The target was a zinc finger domain-containing protein from Streptomyces.

Target sequence: MTSRAQLRLPQIEMRCSWCQASPGDPCTNQRGNRARRTDTHTARRDLWVIATTACPDCQAPAGTGCSAANGLPLTGVHPQREKSAADEHARAVEESSRNVQGRAERPR

Starting minibinder sequence: NNRRVRRLIQQAHNFMRRNYGNPARIYLGLLRIFFHAAATASLAIQIDIYEEALEALRRARRDADDDSEEGRRLIRRIRRQIRRLRRRLRRQQQ

A model of the two together, with the target as the first chain:
Amino acid sequence: MTSRAQLRLPQIEMRCSWCQASPGDPCTNQRGNRARRTDTHTARRDLWVIATTACPDCQAPAGTGCSAANGLPLTGVHPQREKSAADEHARAVEESSRNVQGRAERPR
Amino acid sequence: NNRRVRRLIQQAHNFMRRNYGNPARIYLGLLRIFFHAAATASLAIQIDIYEEALEALRRARRDADDDSEEGRRLIRRIRRQIRRLRRRLRRQQQ
Repeated sequence: MTSRAQLRLPQIEMRCSWCQASPGDPCTNQRGNRARRTDTHTARRDLWVIATTACPDCQAPAGTGCSAANGLPLTGVHPQREKSAADEHARAVEESSRNVQGRAERPR
Repeated sequence: NNRRVRRLIQQAHNFMRRNYGNPARIYLGLLRIFFHAAATASLAIQIDIYEEALEALRRARRDADDDSEEGRRLIRRIRRQIRRLRRRLRRQQQ
């Protein structure tokens, strides 16, 4: 089951390597006493993007980080990879809505 | 070279993960690793390494909510180094 926070911020499924938030929990500030409810640390987002899709720019496969043309590893991801992951998520959310609708109509 | 530089940059990313919650240590360690990586690279590669260091520091500052003067000074220092390297590269190519 996907929570509303996961529908908006799918990277919440990943453990955050920056603040150590567990899967499903929001990122926190450095002290741990304030939740980030509208975004996450960039490291958490980047990990999710990398896990979700291959990069159309540098052809890194899913699970492998982006590299520049000269082979230098990027700190983040190419913008086109970020867009591709976002588009993939949007399609998965729409397919999940159709599947939930179909399941709700089937008798048990 | 390119392989050695890749390993050093991966080391910098691993260092960041190990030392989260300690921004001062992250900034000093990243600089040290990136400067080490640049020391034997060509001018064009050195510029690329410093550009990557700059991006890593911007992301670390954002994630740490760091608005310190120390962080700003570090960013300015790296930008100055990039400008010096670019001037040297232009002279080489003339």

All structures and binding effects described here were predicted by computation, not measured.

The first trial made the mutations R6→D/E52→M in the starting binder, which served as the baseline. R6, in helix 1, had rested against target P73. E52, in helix 3, had touched target L74 and hydrogen-bonded to the backbone and side chain of target T75. The predicted outcome was a loss of affinity, and the pair was dropped. The variant could not be placed reliably on the target. Methionine cannot reproduce a carboxylate's hydrogen bonds, which was one plausible cost, though D6 may also have contributed.

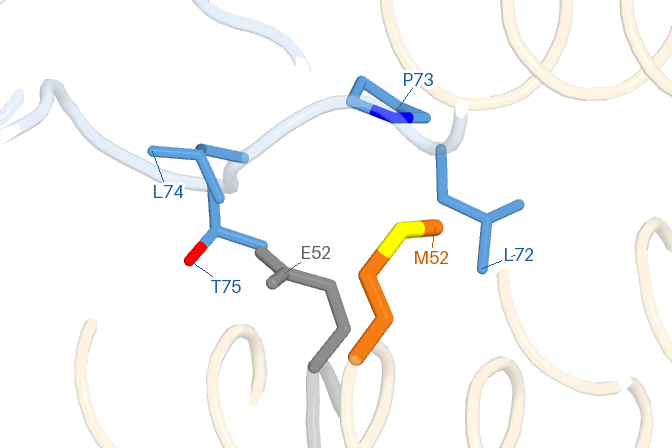
E52→M near target L72, P73, L74 and T75, with the old side chain in gray, the new one in orange and target residues in blue. In every panel, a dashed line is a polar contact in that particular model; a bond that most other predictions lack is treated as absent in the text.

Next came E52→M/A56→G/D63→F, all in helix 3. E52 had bonded to target T75, which A56 only grazed. D63 had fitted against target W18, H41 and T42, with hydrogen bonds to the latter two. This variant was predicted to be a far worse binder than the baseline and was discarded. No dependable bound arrangement emerged. Phenylalanine probably put bulk where target T42 needed a hydrogen-bond acceptor, while glycine may have loosened the helix.

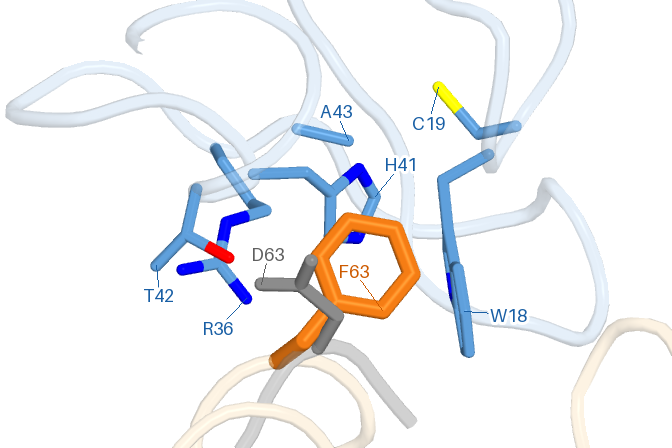
D63→F overlaid on the baseline pose, beside target W18, H41 and T42.

In N2→K/D65→K, lysines replaced N2, which had hydrogen-bonded to the backbone of target N70, and the loop residue D65, which had formed a salt bridge with target R36. The takeaway was that predicted binding deteriorated sharply, so the baseline stood. The new contacts were uncertain, but K65 would have faced an arginine with a like charge. That repulsion was a reasonable suspect, although its effect could not be separated from that of K2.

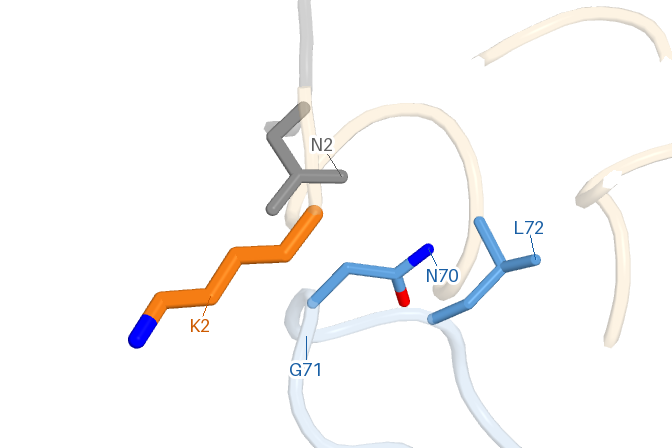
N2→K overlaid on the baseline pose, beside target N70, G71 and L72.

The fourth trial combined R6→M/Y20→I/D63→V. R6 had contacted target P73, Y20 had lain against target W18 and C19, and D63 had bonded to target H41 and T42. The combination was worth a look because it greatly impaired modelled binding. It gave no trustworthy pose and was not kept. Valine's side chain cannot accept hydrogen bonds, and isoleucine lacks tyrosine's flat ring, so both polar pairing and packing around target W18 may have suffered.

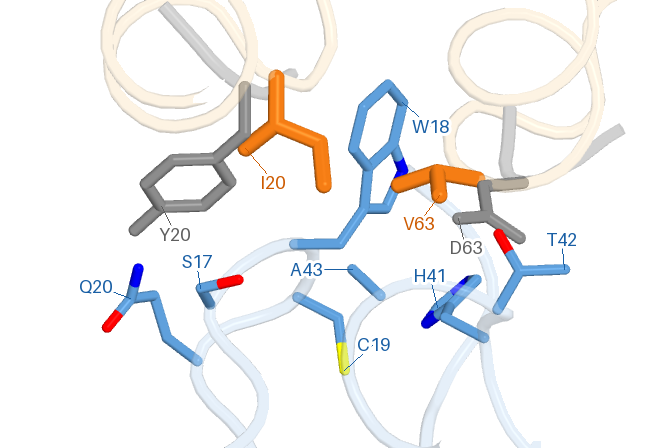
Y20→I/D63→V superimposed on the baseline pose, with target W18, C19, H41 and T42.

V5→I/H13→N/D63→S followed. In helix 1, V5 had touched target L72 and H13 had touched target T75, while in helix 3 D63 had held target T42. In the model, these mutations appeared to leave the binder much worse at binding the target, and they were set aside. The binder's position was unresolved. Serine is polar but shorter than aspartate and uncharged, so polarity alone may not have sufficed at position 63. The helix 1 mutations could have shared the blame.

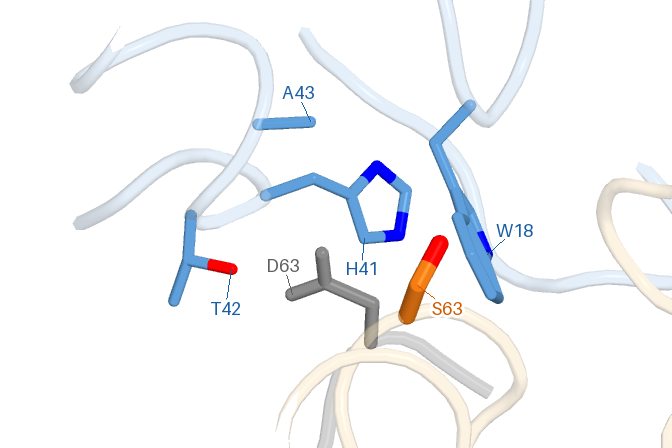
D63→S superimposed on the baseline pose, with target W18, H41, T42 and A43.

The sixth trial, R59→Y/D63→T, altered successive turns of helix 3. R59 had made a salt bridge with target D46 and leaned on target T75, and D63 had bonded to target T42. A large loss of affinity was predicted, leaving the baseline unchanged. No reliable contacts could be read. Both new residues offered hydroxyl groups but no charge, which suggested that this patch preferred charged partners.

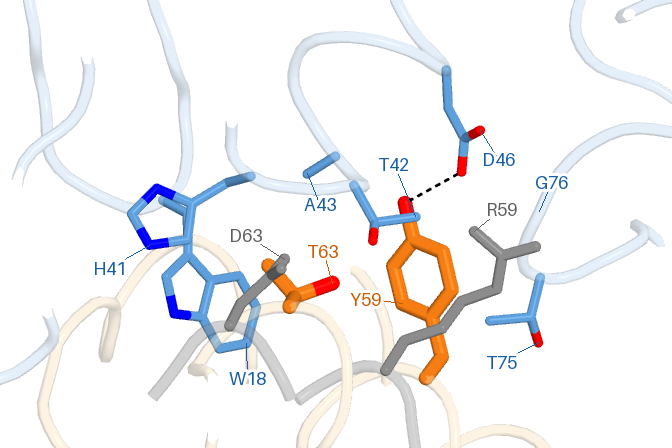
R59→Y/D63→T near target W18, T42, D46 and T75.

F34→Y/H36→A changed two helix 2 residues that had made no consistent contact with the target. The variant was predicted to be a better binder than the baseline, and both mutations were carried forward. Y34 just brushed target T75, A36 had no regular partner, and binder H13 gained a contact with target P73. The added hydroxyl may have suited the polar groups around target T75, and alanine may have steadied the helix. These modest contact changes did not establish which mutation mattered.

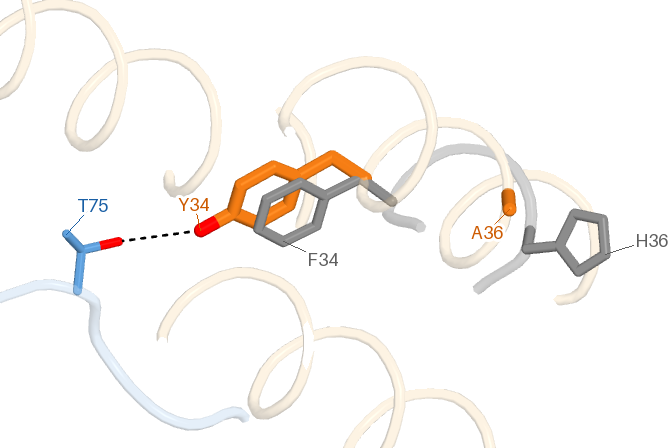
F34→Y/H36→A shown with target T75.

On this new baseline, the eighth trial introduced Y20→R/D63→S/D65→S. Here Y20 had touched target W18, C19 and Q30 and hydrogen-bonded to the backbone of target N29 and Q30. D63 had still bonded to target T42, and D65 had paired with target R36. The upshot was that computed binding deteriorated greatly, and the set was rejected. There was no convincing docked structure. Removing two carboxylates and adding an arginine probably made this end of the binder a poor electrostatic match for target R36.

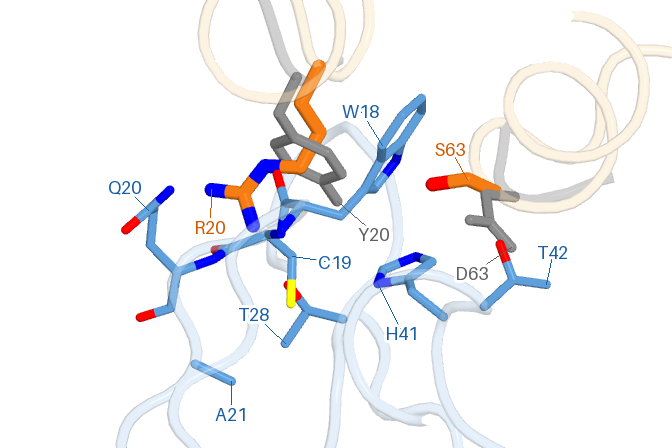
Y20→R/D63→S placed on the baseline pose, near target W18, C19, H41 and T42.

H13→F/Y20→R/D63→H came next. H13 had lain against target P73 and T75, while Y20 and D63 had both flanked target W18. This trial merited attention because it severely impaired predicted binding, and none of it was retained. The complex was too uncertain to interpret. Histidine can form hydrogen bonds, but its larger, mostly neutral ring may not have fitted where aspartate did. Losing the ring of Y20 was another possible cost.

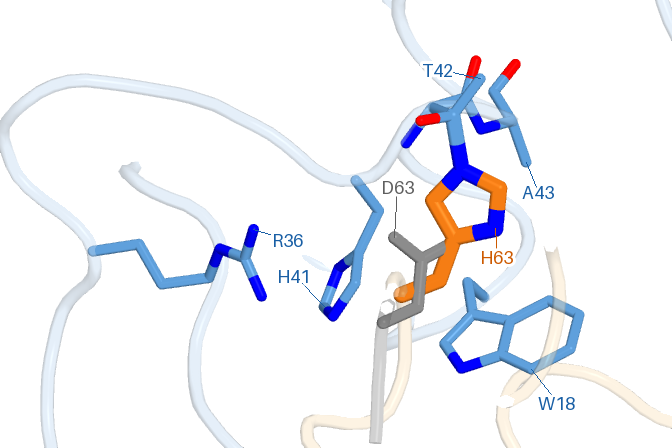
D63→H among target W18, R36, H41, T42 and A43.

The tenth trial was R17→N/E55→Q/D63→Y. R17 had contacted target S17, E55 had skimmed target T75, and D63 had sat against target W18, H41 and T42. As modelled, the binder appeared far worse at binding the target, so the baseline remained. It settled into no clear pose. As with phenylalanine and histidine, a ring at position 63 probably disrupted the close bonding to target T42, though the accompanying mutations again prevented a firm assignment.

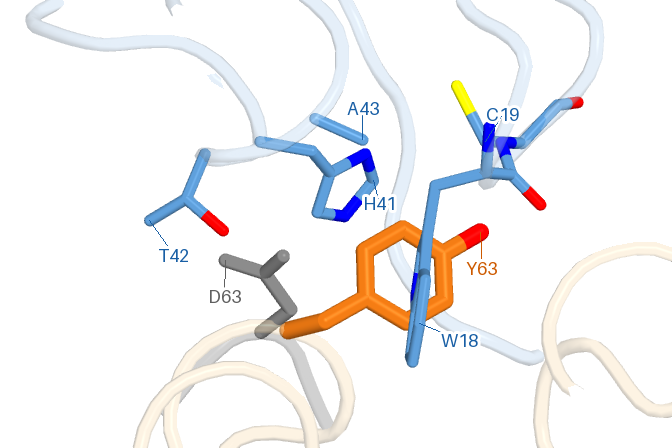
D63→Y placed on the baseline pose, near target W18, H41 and T42.

R6→Q/N22→L replaced R6, which had rested on target G71 and P73, and the loop residue N22, which had only grazed target Q30. The prediction was essentially no change in affinity, and the pair was not adopted. Q6 hydrogen-bonded to the backbone of target G71, and L22 found no lasting contact. Binder I9 lost target L72 and P73, and binder H13 lost target P73. Either this helix 1 packing contributed little, or the new hydrogen bond made up for it.

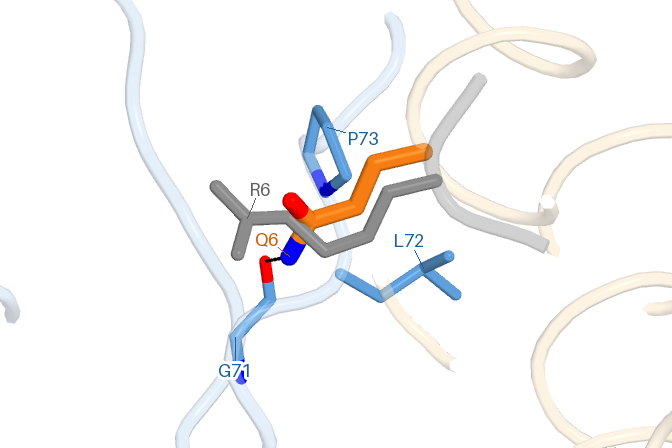
R6→Q beside target G71, L72 and P73.

In the twelfth trial, N22→Y/R59→E, the old residues had provided a glancing contact with target Q30 and the salt bridge to target D46, respectively. The variant was computed to be a much poorer binder than the baseline and was abandoned. Its placement was unreliable, but glutamate would have set one negative charge against another. Together with the earlier tyrosine variant, this pointed to a need for positive charge at position 59, although neither trial changed it alone.

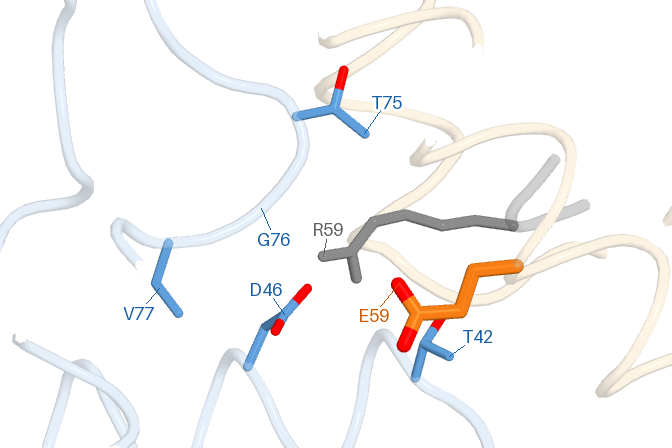
R59→E overlaid on the baseline pose, with target T42, D46, T75 and G76.

D63→K/A64→V changed adjacent residues. D63 had hydrogen-bonded to target T42, and A64 had lightly touched target Q30. The takeaway here was a steep deterioration in predicted binding, and neither mutation was kept. No well-defined complex resulted. Lysine donates hydrogen bonds where aspartate accepts them, and it may also have been repelled by target R36. Valine's extra bulk could have added strain.

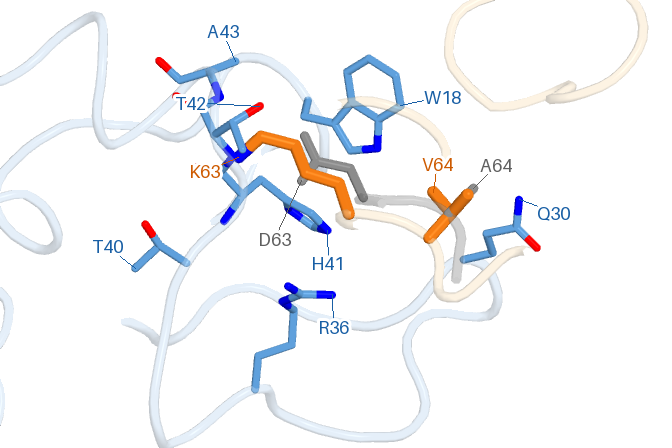
D63→K/A64→V overlaid on the baseline pose, with target W18, Q30, R36 and T42.

The fourteenth trial made H13→R/D48→G/E52→Q. H13 had contacted target P73 and T75, D48 had hydrogen-bonded to target N70, and E52 had engaged target L74 and T75. The set was instructive because it impaired modelled binding, and it was left behind. R13 had no stable contact, and G48 scarcely reached target N70. Q52 kept the backbone-mediated bonds with target T75 but lost the bond between side chains and the packing against target L74. These losses, or glycine's flexibility within helix 3, could have explained the decline.

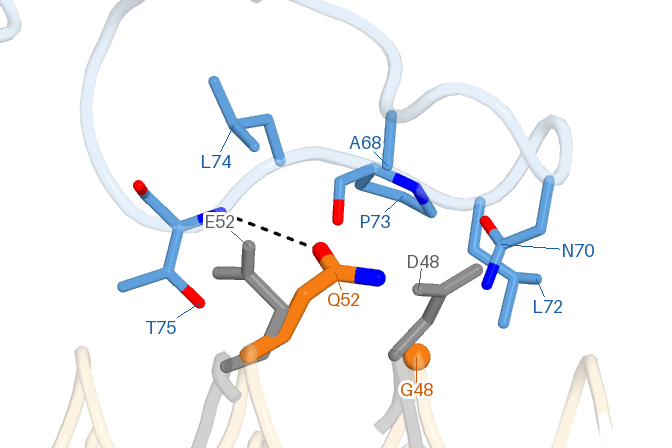
D48→G/E52→Q near target N70, L72, L74 and T75.

Then came R4→Q/A12→V/I49→Q. R4 and A12, in helix 1, had made no persistent target contact, while I49, in helix 3, had pressed against target L72. In the model, these mutations appeared to leave the binder far better at binding the target, and the variant became the baseline. Q4 and V12 still lacked steady contacts, and Q49 only brushed target L72, but the pose shifted. Binder P23, A24 and Y27 gathered against target W18, while R6 lost target P73 and I9 lost target L72 and P73. The benefit was probably indirect, arising from an orientation that buried the tryptophan more fully. The contacts did not reveal which mutation drove the shift.

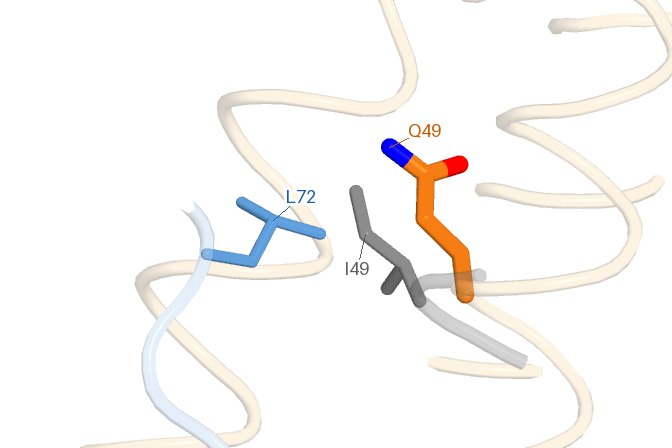
I49→Q beside target L72.

The sixteenth trial applied H13→Y/E52→Q. In the shifted pose H13 had no regular target partner, whereas E52 had retained target L74 and T75. Predicted affinity was about unchanged, and the baseline was kept. Y13 made no steady contact either, and Q52 reproduced glutamate's packing and hydrogen bonds. Position 52 therefore seemed to need hydrogen bonding more than charge. The earlier decline with Q52 may have reflected its companion mutations or the earlier pose.

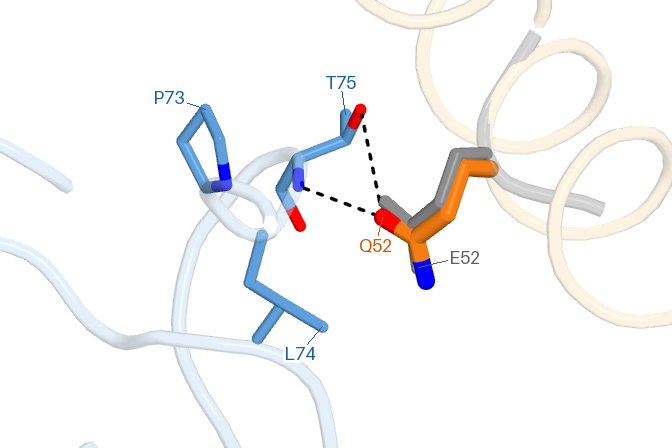
E52→Q beside target P73, L74 and T75.

The best design overall carried R4→Q/A12→V/F34→Y/H36→A/I49→Q. It was predicted to bind far better than the starting design, and its interface was modelled with confidence.

Final sequence: NNRQVRRLIQQVHNFMRRNYGNPARIYLGLLRIYFAAAATASLAIQIDQYEEALEALRRARRDADDDSEEGRRLIRRIRRQIRRLRRRLRRQQQ

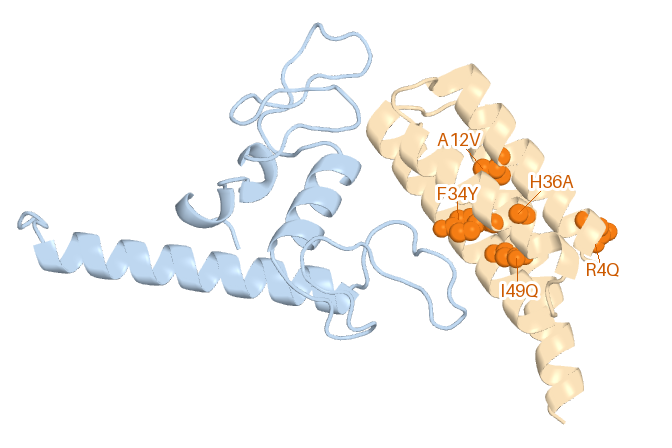
The whole final complex, with the target in pale blue, the binder in pale orange and side chains that differ from the start as orange spheres.

Taken together, the predictions favored a binder that surrounded target W18 with aromatic and small nonpolar side chains, supplied by Y20, P23, A24, Y27, A60 and A64. Beside this cluster they favored a short carboxylate at position 63 to bond with target T42 and the nearby backbone, a positive residue at 59 for target D46, and a negative one at 65 for target R36. Every variant that replaced D63 was predicted to bind far worse, although each carried other mutations too.

Along the target loop from L72 to T75, the predictions favored glutamate at binder position 52, or glutamine in the final pose, to hydrogen-bond with target T75. Helix 2 covered the same loop with L30, I33 and A37, and Y34 bonded to target P73 and T75. The early helix 1 contacts with target L72 and P73 looked dispensable, and Q4, V12 and Q49 were supported only as a group. The changes to avoid, as far as combined mutations could show, were charge reversals at 59, 63 or 65, other replacements of D63, loss of the ring at 20, and a nonpolar side chain at 52.